# Substitutions in a nanobody designed against GroES

The target is the co-chaperonin GroES, which partners GroEL in protein folding.

Target sequence: MNIKPLADRVLILPAPAEEKTIGGIIIPDTAKEKPLKGEVVAVGHGTKDEEMVLKVGDTVLYGKYAGTELEVEGTKYLIMRQSDVLAILG

Starting nanobody: QVQLVESGGSLVQPGGSLRLSCAASGRLSSNGSMGWFRQAPGKEREFVAAILLSIGATNYADSAKGRFTLSRDNTKNTVYLQMNSLKPDDTAVYYCAARQDPSLKPPPSLFEYWGQGTQVTVSS

Predicted complex (target, then binder):
């Protein structure tokens, strides 16, 4: 399967979340306001009004509720608009 | 625990085409990535291209864009680098590389497994 984002969309591979345990029970990070990290793995061509500035390989910061989830062979990806990405980390 | 075997390196004329293959054996994750680097004499190993095996997403160095195409076979154990419009500057030993995690980042230090290399020579 080949996935190519359209227009101003990008495909993000989320970084693994850090988990902490209390008494041997995994407690997921519940801070929904905390931004998440990911790697850009595909980019669209942009639009007339939104030039594509993200590049494949960029590490980015995005909001927890950004994008639409896609799962392929056990790996979860996100498709979102470039404007939903908060920052390039670098 | 992963072995990579390159093939297809040859002598070609400028403007010619060549297809390199890299076969992986051992336990490479279907969510991993494979790619190609090249090293000309006296130069550092340079990123050429990488592909995520599960979804076929690719990253190309600027020197490869528009001329080289990286693909994978249905088993995701073999990748192919189709090289068109070859130039003398493309002369190098081409190395296949792989990693277990799903990333397309270029630095060679991020790749865990390496082949022995295949020589590509572009000469008039």
């Amino acid at each position: 399967m080949n996935i190519k984002p359209l227009a101003d969309r990008v495909l993000i591979l989320p970084a693994p979340a850090e988990e902490k345990t209390i008494g041997g029970i995994i407690i997921p990070d519940t801070a929904k306001e905390k931004p998440l990290k990911g790697e850009v793995v595909a980019v669209g061509h942009g639009t007339k009004d939104e030039e594509m500035v993200l590049k494949v390989g960029d590490t980015v910061l995005y909001g927890k509720y950004a994008g639409t989830e896609l799962e392929v062979e056990g790996t979860k990806y996100l498709i979102m608009r470039q404007s939903d990405v908060l920052a390039i980390l670098g | 625990q992963v072995q990579l075997v390159e093939s297809g390196g040859s002598l070609v004329q400028p403007g010619g085409s060549l297809r390199l293959s890299c076969a992986a054996s051992g336990r490479l994750s279907s969510n991993g990535s494979m790619g190609w680097f090249r090293q000309a004499p006296g130069k550092e190993r340079e990123f050429v291209a990488a592909i995520l095996l599960s979804i076929g997403a690719t990253n190309y160095a600027d020197s490869a864009k528009g001329r080289f195409t990286l693909s994978r076979d249905n088993t995701k154990n073999t990748v192919y680098l189709q090289m068109n419009s070859l130039k003398p500057d493309d002369t190098a030993v081409y190395y296949c590389a792989a990693r277990q995690d799903p990333s397309l980042k270029p630095p060679p230090s991020l790749f865990e497994y390496w082949g022995q290399g295949t020589q590509v020579t572009v000469s008039s």

All structures and binding outcomes here are computed, not measured. Residues are numbered sequentially along each chain, not by an antibody scheme.

The starting design uses all three binding loops. In CDR1, Asn31 hydrogen-bonds to target Glu73 and Thr75. CDR2 sets Leu52 against target Val41, and Ile55 against target Ile3, Val72 and Tyr77. In CDR3, Pro102 through Lys105 cover the area around target Glu39. From the framework, Arg72 hydrogen-bonds to target Met1 and Asn2, while Lys76 forms a salt bridge with target Glu73.

Each trial alters the current lead, the best nanobody so far, which is initially the starting design.

1. Asn31 to Ser shortens the CDR1 residue that hydrogen-bonds to the target's Glu73 backbone and Thr75. We'd expect this variant to bind on par with the current lead, which stays. Serine only grazes Thr75, suggesting that those bonds add little net strength.

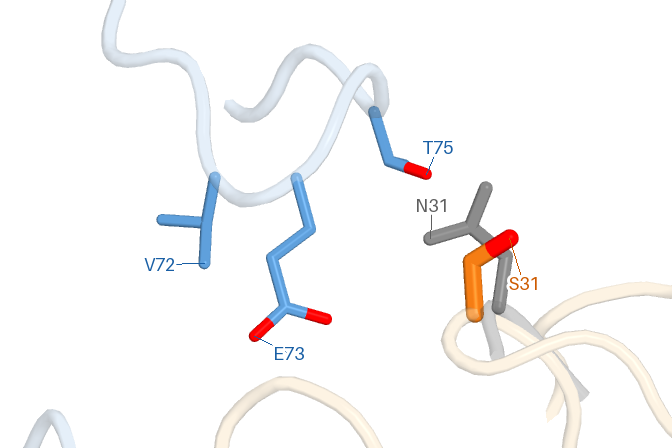
Asn31 to Ser near target Glu73 and Thr75, with the old side chain gray, the new one orange and target residues blue. Throughout, dashed lines are the polar contacts of just the one model drawn; only those that persist from model to model count as bonds in the text.

2. Leu52 to Phe puts an aromatic ring where CDR2 rests on target Val41. Swapped into the current lead, it severely impairs predicted binding and is dropped. The variant has no reliable modelled position, perhaps because the ring is too bulky.

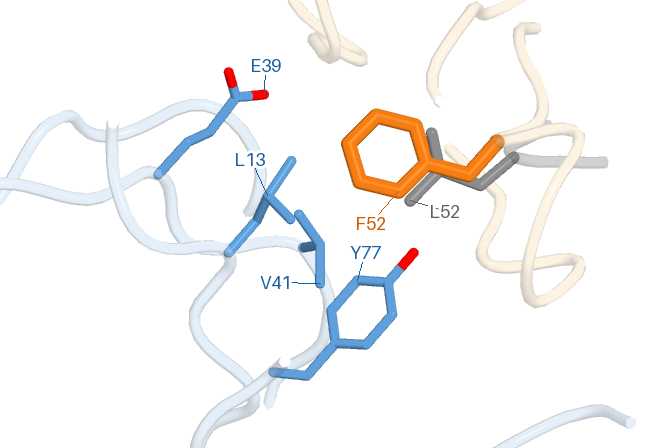
Leu52 to Phe, with target Leu13, Val41 and Tyr77.

3. Asn31 to Val comes with Lys105 to Arg. Asn31 bonds to target Glu73 and Thr75, while CDR3's Lys105 lies against target Glu39 and Gly57, hydrogen-bonding to the Gly57 backbone and Thr59. The predicted binding verdict: worsened, so neither is kept. The new contacts are uncertain, and either valine's lack of polarity or arginine's broader tip could be responsible.

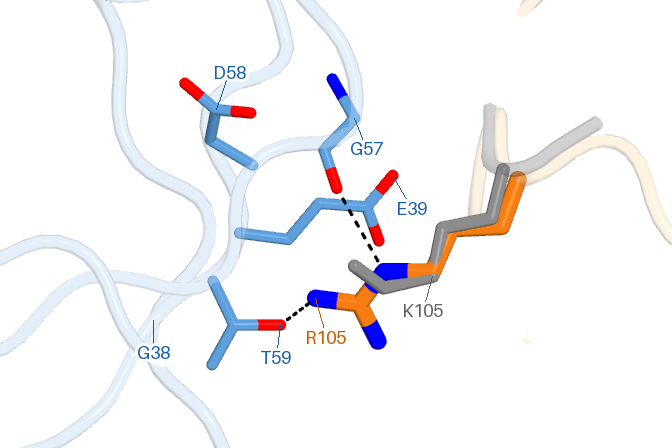
Lys105 to Arg, with target Glu39, Gly57 and Thr59.

4. Asn31 to Arg enlarges the partner of target Glu73 and Thr75, and Asn59 to Asp changes a CDR2 residue resting on target Val56. Predicted binding afterward is far weaker, and the pair is discarded. No clear binding geometry emerges. Arginine may crowd its site, or aspartate's charge may sit poorly against valine.

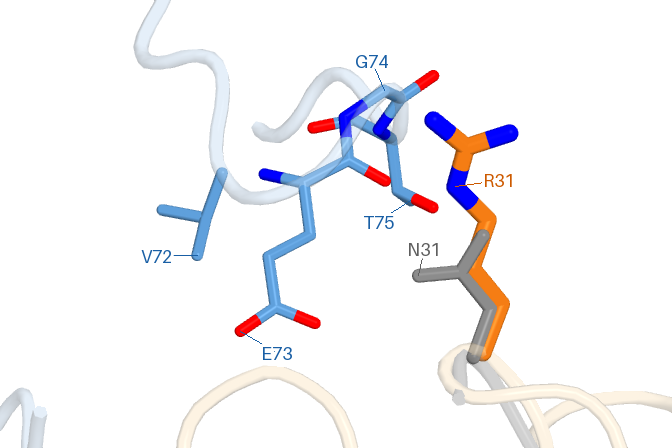
Asn31 to Arg, overlaid on the earlier pose near target Glu73 and Thr75.

5. Gly56 to Glu accompanies Leu104 to Ile. CDR2's Gly56 brushes target Met1 and Asn2, while CDR3's Leu104 contacts target Val41 and Val56 and bonds to Glu39 through its own backbone. The pair leaves the nanobody an about equally good predicted binder and is not adopted. Isoleucine retains leucine's contacts, probably explaining the tolerance, and glutamate just brushes Met1. Binder Ser54 trades its bond to target Tyr77 for a backbone bond to Met1, Leu52 loses target Val41, and Arg72 loses its bond to target Asn2.

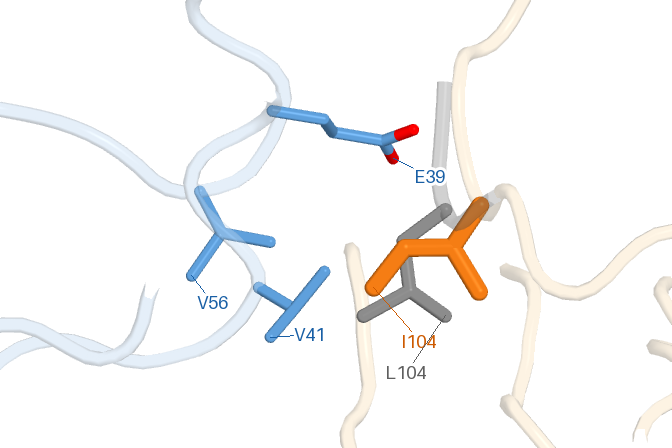
Leu104 to Ile, with target Glu39, Val41 and Val56.

6. Ser30 to Asn joins Ser103 to Asn. CDR1's Ser30 skims target Glu73, and CDR3's Ser103 hydrogen-bonds to target Glu39. We'd expect much weaker binding than the current lead's, so both serines stay. The variant cannot be placed reliably. Glu39 may need a short hydroxyl partner, though neither substitution is tested alone.

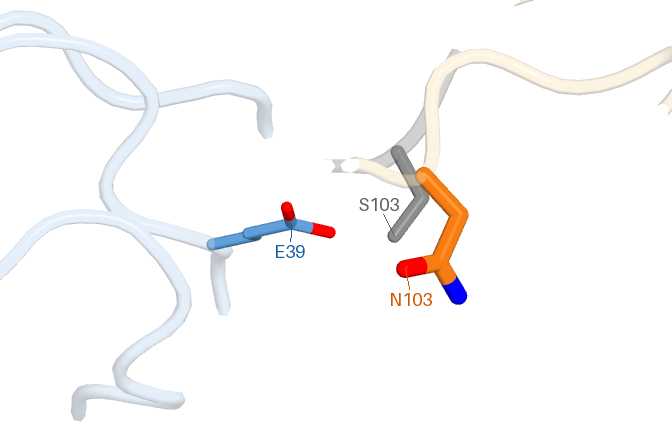
Ser103 to Asn, overlaid on the earlier pose near target Glu39.

7. Leu104 to His replaces the side chain lying on target Val41 and Val56. In the current lead, it sharply impairs computed binding and is rejected. Its contacts are unresolved, but a polar, rigid ring plausibly suits these greasy valines poorly.

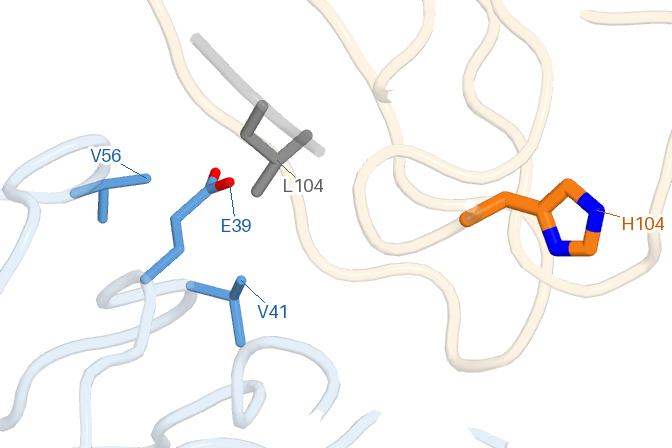
Leu104 to His, overlaid on the earlier pose near target Val41 and Val56.

8. Leu52 to Ile moves the branch point of a side chain touching target Val41. The predicted binding verdict: greatly improved, making this the current lead. Isoleucine still meets Val41, while binder Ile55 gains a backbone-to-backbone hydrogen bond with target Ile3 and Ser54 loses its bond to target Tyr77. Branching near the backbone favors extended conformations, which may help CDR2 pair with the target's chain.

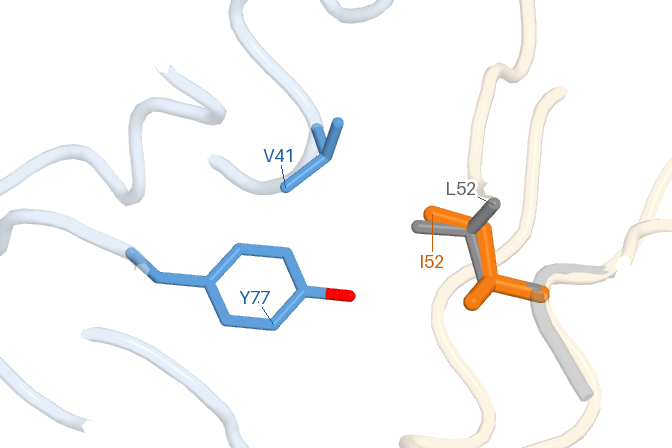
Leu52 to Ile, with target Val41 and Tyr77.

9. Asn31 to Ala removes the amide that bonds to target Glu73 and Thr75. Modelled binding afterward is about the same, and Asn31 stays. Alanine hardly reaches either partner, again suggesting that these bonds are dispensable.

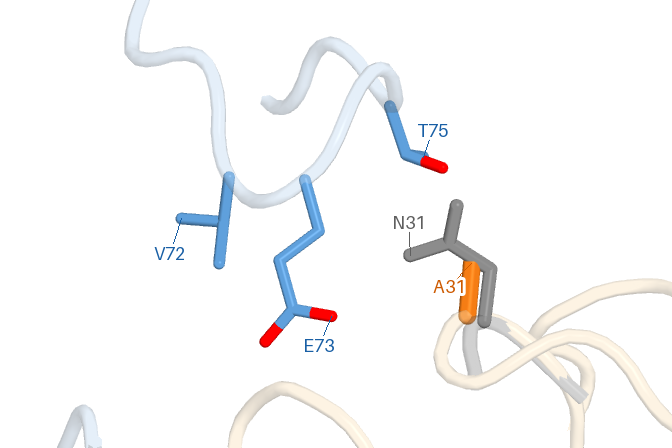
Asn31 to Ala, with target Glu73 and Thr75.

10. Ile55 to Ala trims the side chain against target Ile3, Val72 and Tyr77, while Lys105 to Tyr replaces the amine bonding to target Gly57 and Thr59. Together they leave a far weaker predicted binder, which is set aside. With no dependable structure, lost hydrophobic contact and lost hydrogen bonds are both plausible causes.

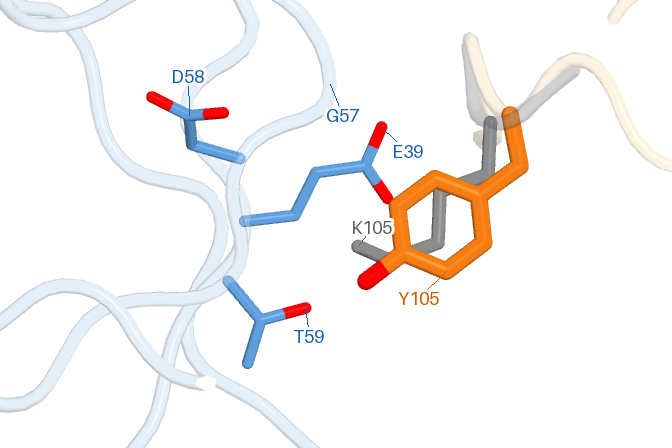
Lys105 to Tyr, overlaid on the earlier pose near target Glu39, Gly57 and Thr59.

11. Leu104 to Val shortens the residue spanning target Val41 and Val56. We'd expect weaker binding than the current lead's, so leucine stays. The backbone bond to target Glu39 survives, but packing against both valines disappears. Since isoleucine kept that packing, reach seems to matter as well as hydrophobicity.

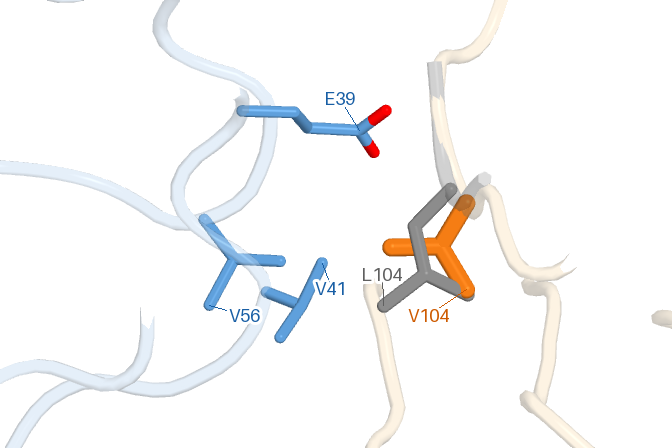
Leu104 to Val, with target Glu39, Val41 and Val56.

12. Pro102 to Trp and Leu104 to Asn alter CDR3, where proline rests on target Leu13 and leucine on target Val41 and Val56. Swapped in, they badly impair predicted binding and are dropped. The bound arrangement is unclear. Tryptophan may disturb the loop's shape, or asparagine may be too polar for the valines.

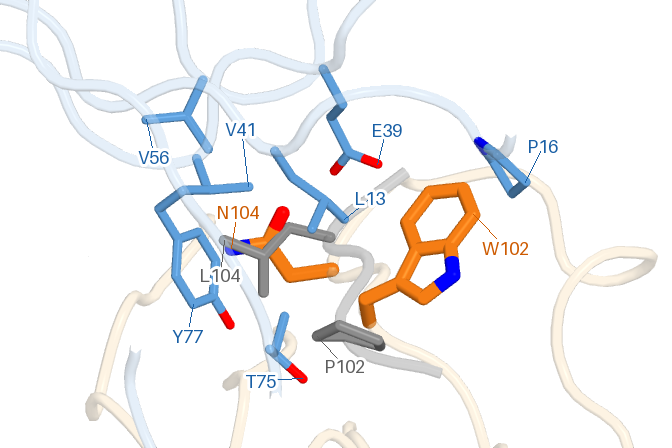
Pro102 to Trp and Leu104 to Asn, overlaid on the earlier pose near target Leu13, Val41 and Val56.

13. Ile55 to Leu reshapes the contact with target Ile3, Val72 and Tyr77, and Ser103 to Ala removes the hydroxyl bonding to target Glu39. The computed binding verdict: much worsened, and neither is retained. No convincing placement emerges. Altered branching, the missing hydroxyl or both could explain the loss.

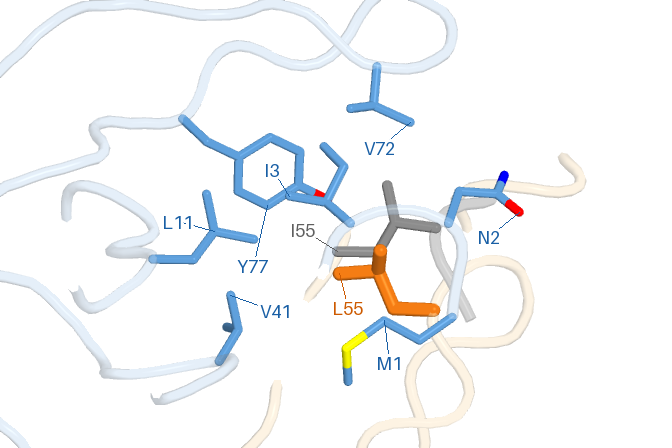
Ile55 to Leu, with target Ile3, Val72 and Tyr77.

14. Gly56 to Ser adds a side chain near target Met1 and Asn2, while Lys105 to Ile removes the donor to target Gly57 and Thr59. Expected binding afterward is far weaker, so the current lead stands. The geometry is uncertain. Binder position 56 accepted glutamate earlier, making the loss of lysine the likelier, though unproven, cause.

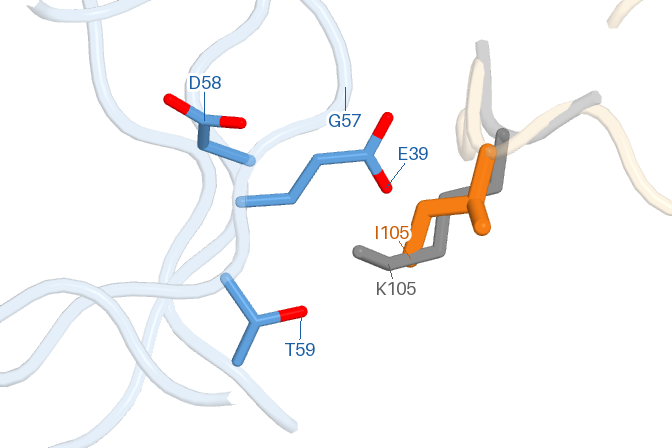
Lys105 to Ile, overlaid on the earlier pose near target Glu39, Gly57 and Thr59.

15. Asn31 to Tyr puts a large ring in place of the amide bonding to target Glu73 and Thr75. It leaves a much weaker predicted binder and is rejected. Its contacts cannot be trusted, but the tolerance of serine and alanine points to limited room.

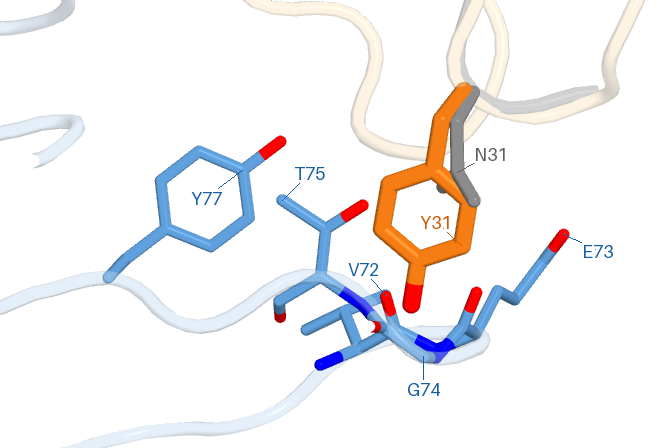
Asn31 to Tyr, overlaid on the earlier pose near target Glu73 and Thr75.

16. Ser30 to Arg comes with Thr58 to Val. In the current lead, Ser30 hydrogen-bonds to target Glu73, and CDR2's Thr58 grazes target Val56. We'd expect stronger binding from this variant, which becomes the current lead. Arg30 forms a salt bridge with Glu73 as binder Lys76 loses its own, and binder Ser54 settles against that glutamate. Val58 still only grazes the target. The new charge pair is the likelier contributor, but neither substitution is isolated.

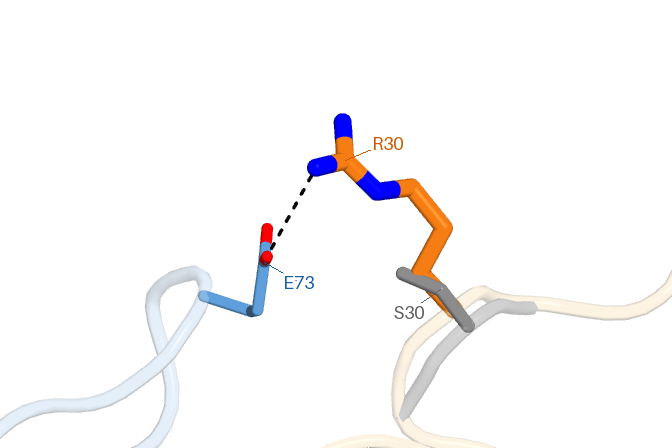
Ser30 to Arg, with target Glu73.

17. Pro107 to Asp changes a CDR3 residue with no lasting target contact. Swapped into the current lead, it does not appreciably alter predicted binding and is not kept. Aspartate finds no steady partner either, probably explaining the indifference.

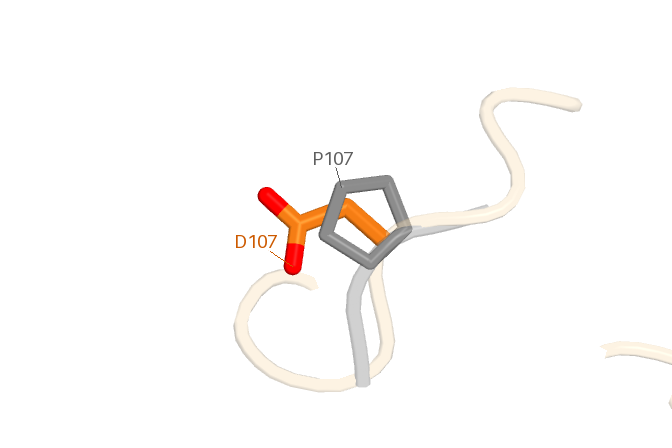
Pro107 to Asp, with no target residue near enough to draw.

18. Pro108 to Glu changes the next CDR3 residue, which also lacks a consistent target partner. The predicted binding verdict: steady, so proline stays. Glutamate makes no stable contact, suggesting that this stretch lies outside the interface.

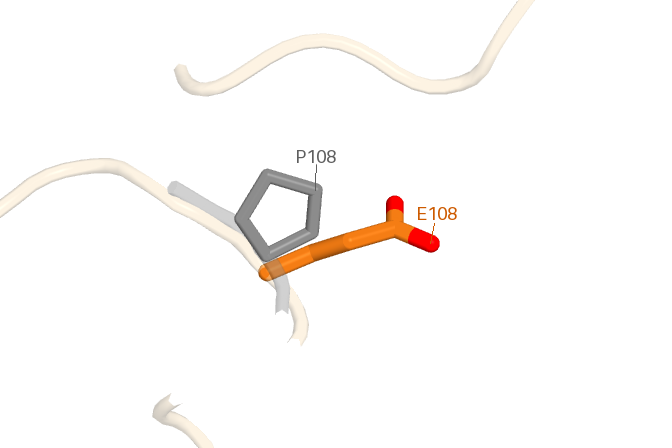
Pro108 to Glu, with no target residue near enough to draw.

The best design overall carries Leu52 to Ile, Ser30 to Arg and Thr58 to Val. It is predicted to bind far better than the start, with moderate confidence in its modelled interface.

Final nanobody: QVQLVESGGSLVQPGGSLRLSCAASGRLSRNGSMGWFRQAPGKEREFVAAIILSIGAVNYADSAKGRFTLSRDNTKNTVYLQMNSLKPDDTAVYYCAARQDPSLKPPPSLFEYWGQGTQVTVSS

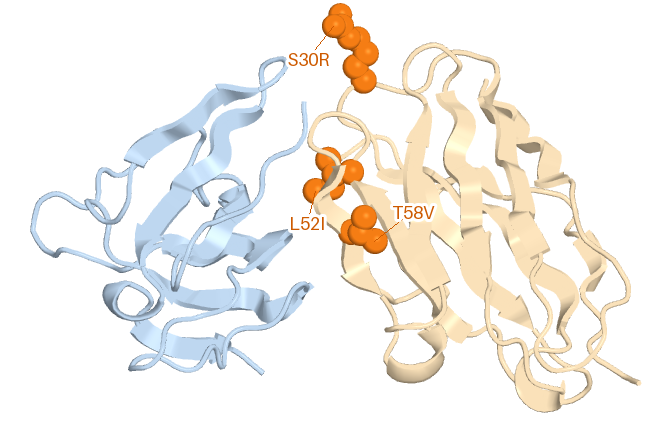
The final complex, with GroES pale blue, the nanobody pale orange and the substituted side chains as orange spheres.

For this face of GroES, the predictions favor closely fitted aliphatic side chains. That means isoleucine at binder position 52 against target Val41, and Ile55 retained against target Ile3, Val72 and Tyr77. Binder position 104 needs leucine, or possibly isoleucine, to reach target Val41 and Val56.

Around that core, they favor keeping Pro102 on target Leu13, Ser103's hydroxyl at target Glu39 and Lys105's amine at target Gly57 and Thr59, with Arg30 facing target Glu73. These preferences, like that for Ile55, rest on paired substitutions and are less certain.

In the binder, the predictions argue against a large residue at 31, where Asn, Ser and Ala all serve, against phenylalanine at 52, and against short or polar side chains at 104. Adding an acid at 107 or 108 offers no predicted gain.